Variants of a nanobody against holo-[acyl-carrier-protein] synthase

The target was holo-[acyl-carrier-protein] synthase from Veillonellaceae.

Its sequence: MRCGIDIVQISRIEDMSMNHEKSLSRFFTEREIMYCRQRVRGQYASLAGIFAAKEAFFKALGTGFRKGKWTEVEIDHTDMGAPFFVFYGYYNQTAMALSGYMPALSISHDGDYAVAQVVWEIS

The starting nanobody: QLQLVESGGGLVQAGGSMRLSCAASGTIIDYEVGWHRQAPGKQRELVAKIYTSRPGYDDSVKGRFTISRDNTKNTVYLQMNSLKVEDTAVYYCAAVPIVPFSKIYWGQGTQVTVSS

The predicted pose of the binder on its target:
């Protein structure tokens, strides 16, 4: 078992979105951005949760972010709103090499903070 | 145990098209299903994935490959257009249920060879 946890300040993500829009596309996929914008008053909390999920994943890897792109780690949601990982490129190769199981993901937010936890069975 | 069987591979000329199929032994409605490929001496890499009606593609195939699904046949398709020699690989179907600690199910693969 591996785990990772990360906490992200929502107002930091809001600042990035408003003042550094090109940076937003560096960290988030178009699908992630569109998903968050549909959540009218919760868009920055949702973006912060997604950012925290990616950071938590990199911690669970044990190497941090080293190669590839942040957009190769995508968070999608079920119809019930449960988050799950989708991997591309280098991080797909890395994840498949470590485990025959997908990481489990939980996201929560309150006040100006979002938190994500990853729990991952390594084959 | 979900079983996956790939078909449709073979030899094709560069610039040509090919369609791969992945038939599942049961319902795939609540699964993410995708295609990976592995060329000789290389690591297996993602090509495309689909969950519900939402596809995702590796940058190397965007605009050339299309993934789709038919839930009534429990089948996922990969339409490959404008094929290049570097697309030569064994193509594997993978399916993962969207639940915590999901096991990944793999097919046995189908060879795609693109000749110049």
């Amino acid at each position: 078992m591996r785990c990772g946890i990360d906490i992200v300040q929502i107002s930091r993500i809001e600042d990035m979105s408003m003042n550094h829009e090109k940076s937003l596309s560096r960290f988030f996929t178009e699908r992630e951005i569109m998903y968050c914008r549909q959540r009218v008053r919760g868009q920055y909390a949702s973006l912060a949760g997604i950012f925290a999920a990616k950071e938590a994943f990199f911690k669970a890897l044990g190497t941090g972010f080293r190669k590839g792109k942040w957009t190769e780690v995508e968070i999608d949601h079920t119809d019930m709103g449960a988050p799950f990982f989708v991997f591309y490129g280098y991080y797909n190769q890395t994840a498949m090499a470590l485990s025959g199981y997908m990481p489990a993901l939980s996201i929560s937010h309150d006040g100006d903070y979002a938190v994500a936890q990853v729990v991952w069975e390594i084959s | 145990q979900l079983q996956l069987v790939e078909s449709g591979g073979g030899l094709v000329q560069a610039g040509g098209s090919m369609r791969l199929s992945c038939a599942a032994s049961g319902t795939i409605i609540d699964y993410e299903v995708g295609w990976h490929r592995q060329a000789p001496g290389k690591q297996r890499e993602l090509v495309a994935k689909i969950y519900t009606s939402r596809p995702g593609y590796d940058d190397s195939v965007k605009g050339r490959f299309t993934i789709s699904r038919d839930n009534t046949k429990n089948t996922v398709y990969l339409q490959m257009n404008s094929l290049k020699v570097e697309d030569t690989a064994v193509y594997y179907c993978a399916a993962v249920p969207i639940v915590p600690f999901s096991k990944i199910y793999w097919g046995q693969g189908t060879q795609v060879t693109v000749s110049s």

Every structure and outcome here came from comparing computer predictions, and none was measured.

The first round paired V33I in CDR1 with I98V in CDR3, numbering sequentially along the chain, and was predicted to be harmless. Position 33 had no steady contact before or after. Val98 kept isoleucine's packing against the target's Phe84 and added Thr78, while the binder's His36 lost a hydrogen bond to the target's Asn92. With no net gain, the start remained the working design.

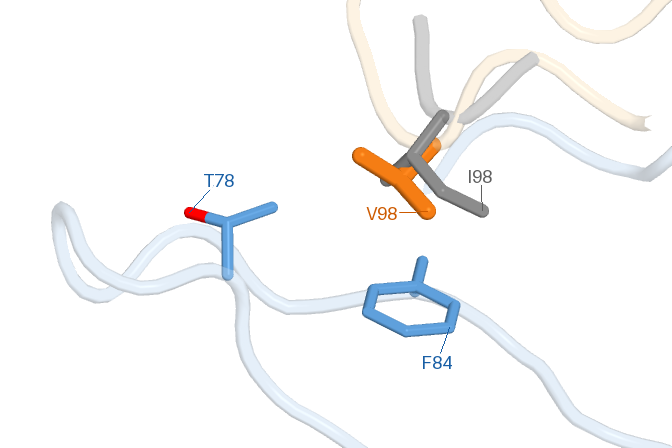
I98V is shown with the old side chain in gray, the new one in orange, and the target's Thr78 and Phe84 in blue. The close-ups each come from a single predicted structure, whose polar contacts are dashed; the text follows the consensus of the predictions, so the two can differ.

G56I, in CDR2, scored far below the working design. Gly56 had only brushed the target's Arg31 and Tyr88, and with isoleucine there the nanobody could not be placed reliably. Glycine fits tight spaces and unusual backbone angles, and a branched side chain may have suited neither.

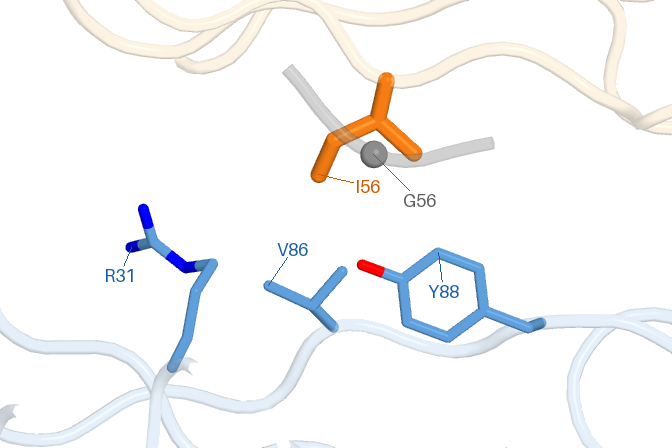
G56I is shown near the target's Arg31, Val86 and Tyr88.

G56Y together with I98L came out behind in the prediction. The binding arrangement was again uncertain, so there was no telling whether Leu98 kept isoleucine's contact with the target's Phe84. Bulk at 56 was a reasonable suspect after the previous round, but the two mutations could not be separated.

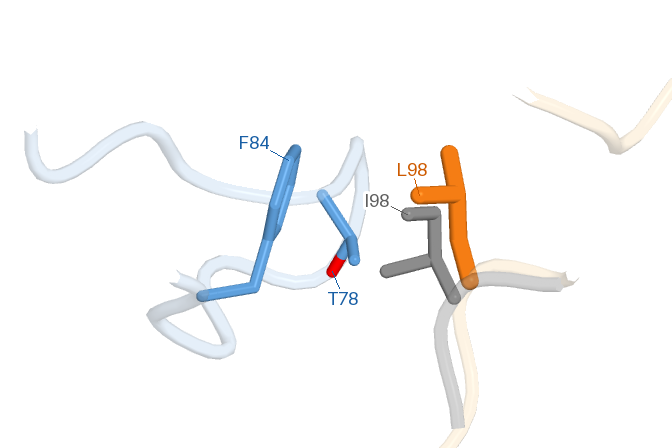
I98L appears beside the target's Thr78 and Phe84.

With Y57V, one step along CDR2, computed binding went down. Tyrosine and valine alike only grazed the target's Tyr88. Elsewhere, though, the binder's His36 lost its hydrogen bond to the target's Asn92, and its Arg54 stopped packing against the target's Arg31. The aromatic ring may have helped position other binder residues, and it was retained.

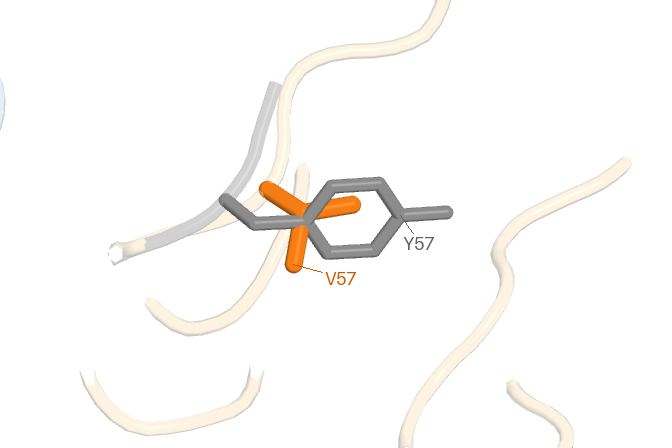
Y57V is shown with no target residue close enough to draw.

The CDR3 mutation K103T was strongly disfavored by the calculation. Lys103 had rested against the target's Tyr101, whereas the threonine variant gave no dependable model of the complex. Lysine's long hydrocarbon stem can lie along an aromatic ring, which a short, branched threonine probably could not match.

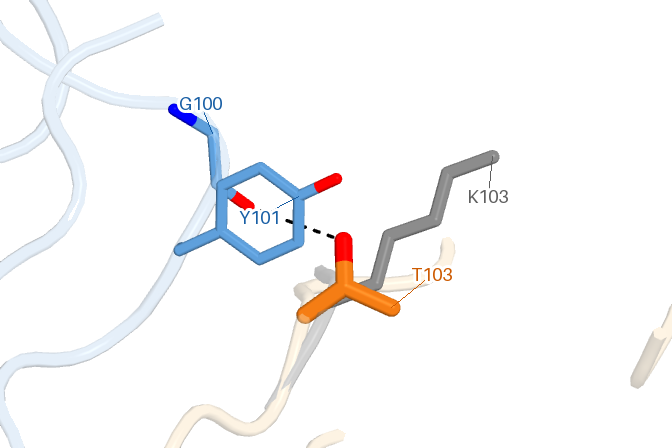
K103T is drawn with the target's Gly100 and Tyr101.

E32Q, in CDR1, came out ahead in the prediction. Glu32 had packed against the target's Val86, and Gln32 made only light contact with Phe84, Phe85 and Val86 on that strand. Tighter packing therefore did not explain the gain. More likely, a neutral amide was easier than a charged carboxylate to hold beside this hydrophobic surface. Gln32 entered the working design.

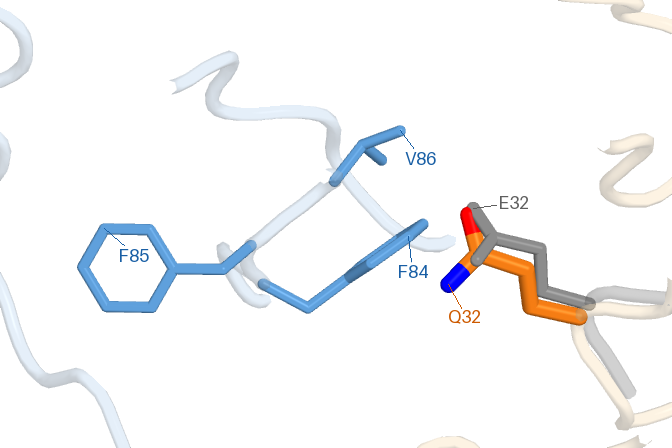
E32Q is shown alongside the target's Phe84, Phe85 and Val86.

Next came I98R, which was predicted to be very harmful. Arginine lay against the target's Thr78 and Phe84, just as isoleucine did in the working design, so the likely cost was putting a charge on a largely nonpolar patch. New contacts elsewhere, including a salt bridge from the binder's Lys49 to the target's Asp76, did not compensate.

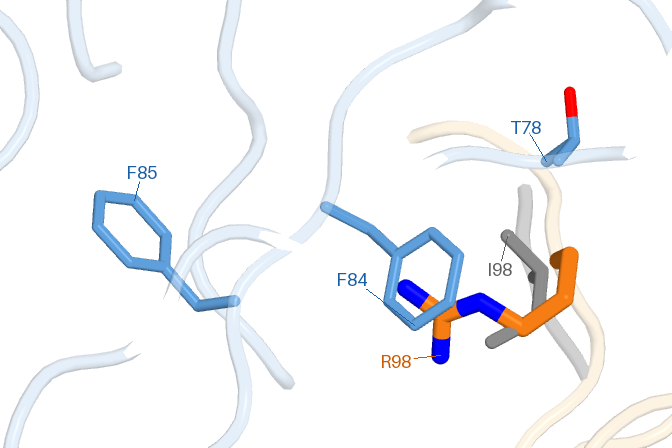
I98R appears with the target's Thr78, Phe84 and Phe85.

R54G, in CDR2, scored below the working design. Arg54 had formed a salt bridge with the target's Asp76, hydrogen-bonded to the backbone of His77, and leaned on Arg31 despite their like charges. Glycine kept just a faint touch on Arg31. The binder's Ser53 picked up a hydrogen bond to Asp76, apparently a poor substitute, and its Ser102 lost a backbone bond to the target's Met102. Arginine stayed.

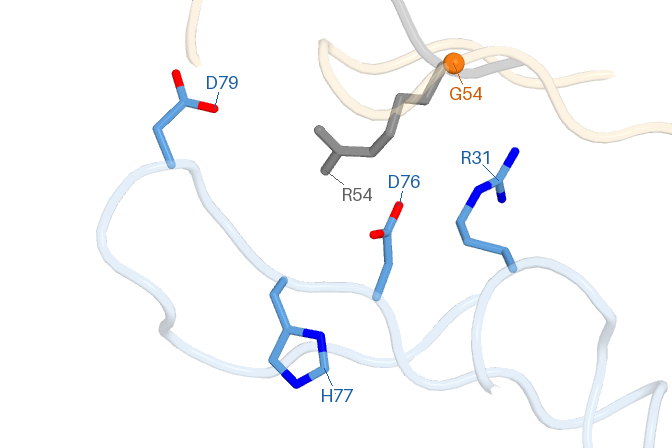
R54G is shown among the target's Arg31, Asp76, His77 and Asp79.

With V96W, in CDR3, computed binding went up. Valine had contacted the target's Met102, and the larger tryptophan reached Phe84 as well, plausibly covering more hydrophobic surface. The surroundings shifted too. The binder's His36 took over from Ile104 against the target's Met96, and its Tyr51 gained a hydrogen bond to the target's Asp79 backbone, while its Ser102 lost the bond to Met102. Trp96 was carried forward.

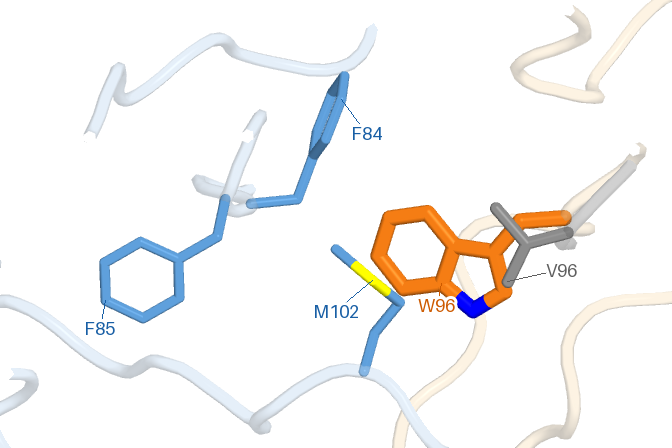
V96W is drawn beside the target's Phe84, Phe85 and Met102.

F101G, also in CDR3, left the prediction about level. Phe101 had packed against the target's Met1, Ala104 and Val119, while glycine merely skimmed the target from Tyr101 to Ala104. The binder's Ser102 regained its backbone bond, and its Lys49 gained a hydrogen bond to the target's Phe87 backbone, though other contacts were lost. Either the ring contributed little or the rearrangement made up for it. The working design kept Phe101.

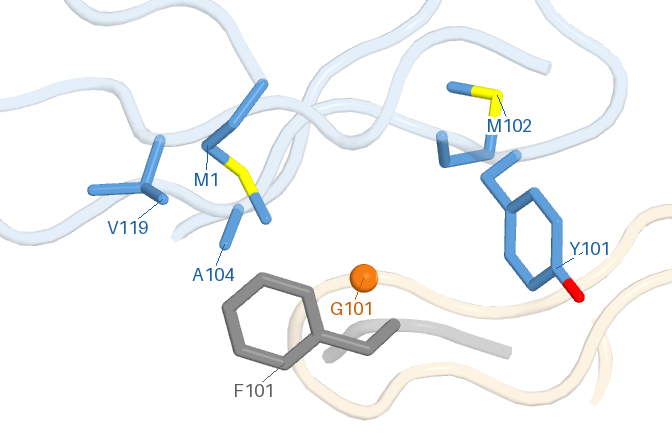
F101G is shown with the target's Met1, Tyr101, Met102, Ala104 and Val119.

Combining I98V with S102G was neither favored nor disfavored by the calculation. Val98 touched the target's Thr78 as well as Phe84. Gly102 made a backbone hydrogen bond to the target's Met102, which needs no side chain, where serine now had only slight contact. Among the losses, the binder's Trp96 came off Phe84. The changes seemed to balance, and neither mutation was kept.

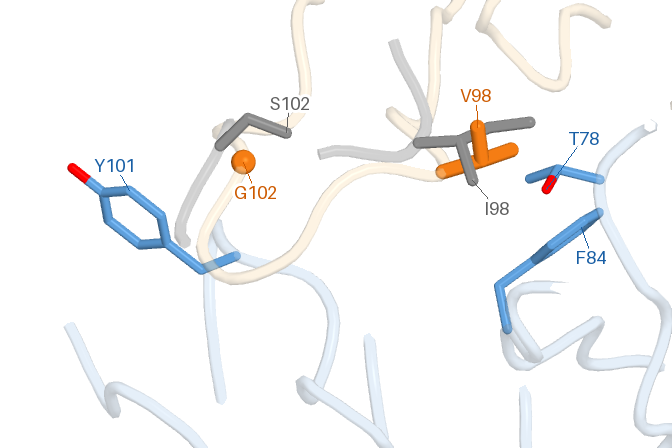
I98V and S102G appear with the target's Thr78, Phe84 and Tyr101.

T52K in CDR2, together with I98V, scored above the working design. Thr52 had hardly reached the target's Asp79, but the longer, positively charged lysine formed a salt bridge with that loop residue. Val98 held the contact with the target's Phe84, and the binder's Ile104 returned to the target's Met96. Since earlier pairs containing I98V had been neutral, lysine seemed the likelier contributor, although this round alone could not establish that. Both mutations were adopted.

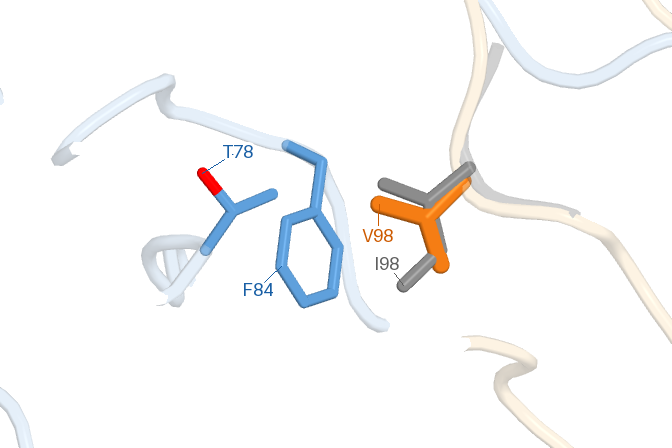
I98V is shown next to the target's Thr78 and Phe84.

I104M, in CDR3, was predicted to be harmful. The backbone hydrogen bond to the target's Gly100 survived, but isoleucine's packing against the target's Met96 and Met102 did not. Both side chains are hydrophobic, so shape probably mattered, with compact, branched isoleucine fitting better than flexible methionine.

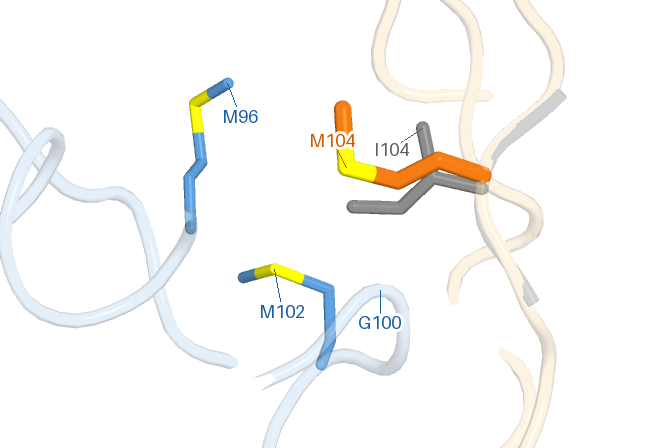
I104M is drawn with the target's Met96, Gly100 and Met102.

K52G and W96A, made together, scored about the same as the working design. The salt bridge to the target's Asp79 vanished, and Ala96 kept the target's Met102 but lost Phe84. Meanwhile the binder's Gln32 gained a hydrogen bond to the target's Phe85 backbone, and its Val98 and Ile104 added packing against the target's Thr78 and Tyr101, respectively. These gains may have offset the losses. Lys52 and Trp96 remained.

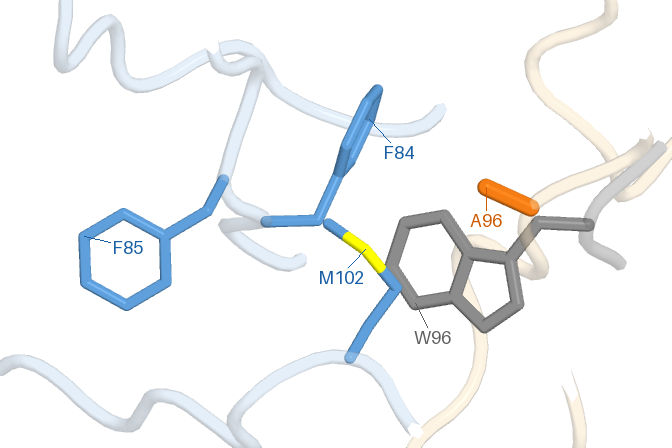
W96A appears near the target's Phe84, Phe85 and Met102.

K52T on its own came out far behind in the prediction. Threonine made no steady contact in place of the salt bridge to the target's Asp79. The binder's Trp96 also left the target's Phe84, and its Lys49 came close to the like-charged target Arg31. This isolated lysine's advantage over threonine, so lysine stayed. Yet glycine had been tolerated alongside Ala96, suggesting that the bridge's worth depended on the rest of the interface.

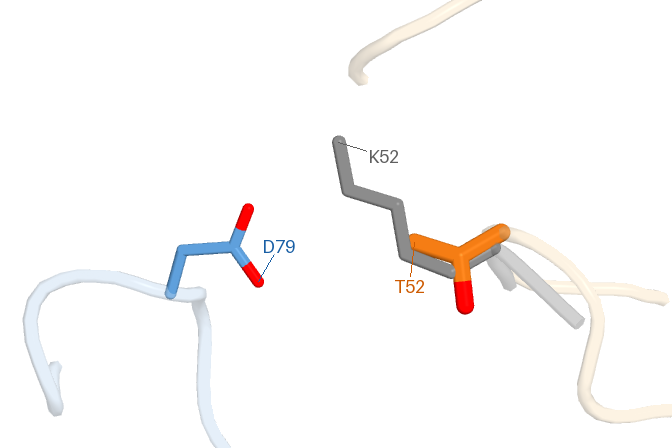
K52T is shown with the target's Asp79.

W96L was favored by the calculation. Leucine gave up tryptophan's contact with the target's Phe84, kept Met102 and added the target's Met96. The binder's Gln32 settled against the target's Phe84 and Val86 and hydrogen-bonded to the Phe85 backbone, while its Tyr51 left the target's Thr78. Leucine may have been long enough to reach the methionines while leaving room for Gln32. It joined the working design.

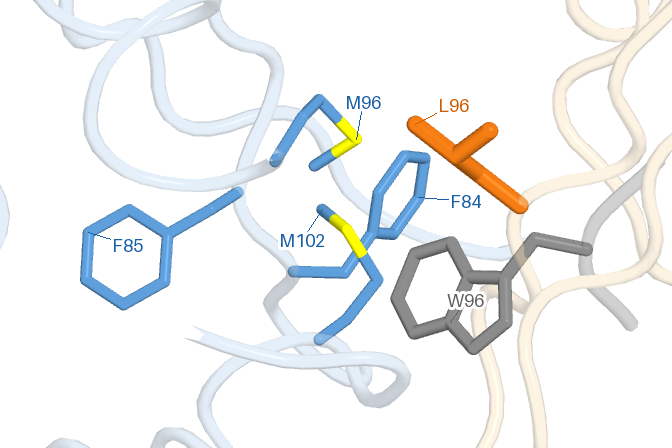
W96L is drawn among the target's Phe84, Phe85, Met96 and Met102.

With P55E in CDR2 and P97F in CDR3, computed binding went down sharply. Glu55 preserved proline's backbone hydrogen bond to the target's Arg31, but Phe97 lost proline's packing against the target's Met102, and the binder's Gln32 lost its hold on the target strand. The rigid prolines may have shaped their loops, though neither mutation could be blamed individually. Neither was kept.

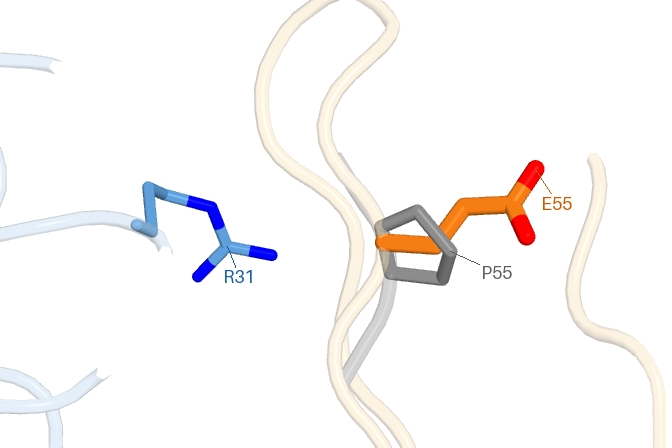
P55E appears beside the target's Arg31.

The best design overall was thus the one produced by W96L. It differed from the start by E32Q, T52K, V96L and I98V, scored far above it, and had a confidently predicted interface.

Its sequence: QLQLVESGGGLVQAGGSMRLSCAASGTIIDYQVGWHRQAPGKQRELVAKIYKSRPGYDDSVKGRFTISRDNTKNTVYLQMNSLKVEDTAVYYCAALPVVPFSKIYWGQGTQVTVSS

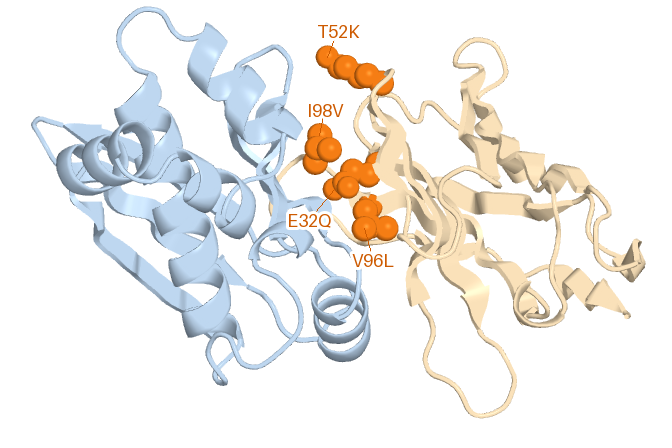
The whole final complex is shown with the target in pale blue, the binder in pale orange, and side chains that differ from the start as orange spheres.

What did this target want from a binder? The predictions favored well-fitted nonpolar side chains against its Phe84, Met96 and Met102. On the binder, that meant leucine at 96, valine or isoleucine at 98 and isoleucine at 104, with Tyr51 and Pro97 also packing there. Neutral glutamine was preferred to glutamate at 32, where it could hydrogen-bond to the target's backbone.

Positive charge was favored where it had an acidic partner, with the binder's Arg54 facing the target's Asp76 and its Lys52 facing Asp79. The predictions also favored keeping the binder's Gly56, Tyr57 and Lys103 despite their modest contacts, whereas its side chains at 101 and 102 appeared dispensable.

The changes to avoid, by these calculations, were arginine at 98, bulk at 56, threonine at 52 or 103, glycine at 54, valine at 57, methionine at 104, and the joint replacement of Pro55 and Pro97.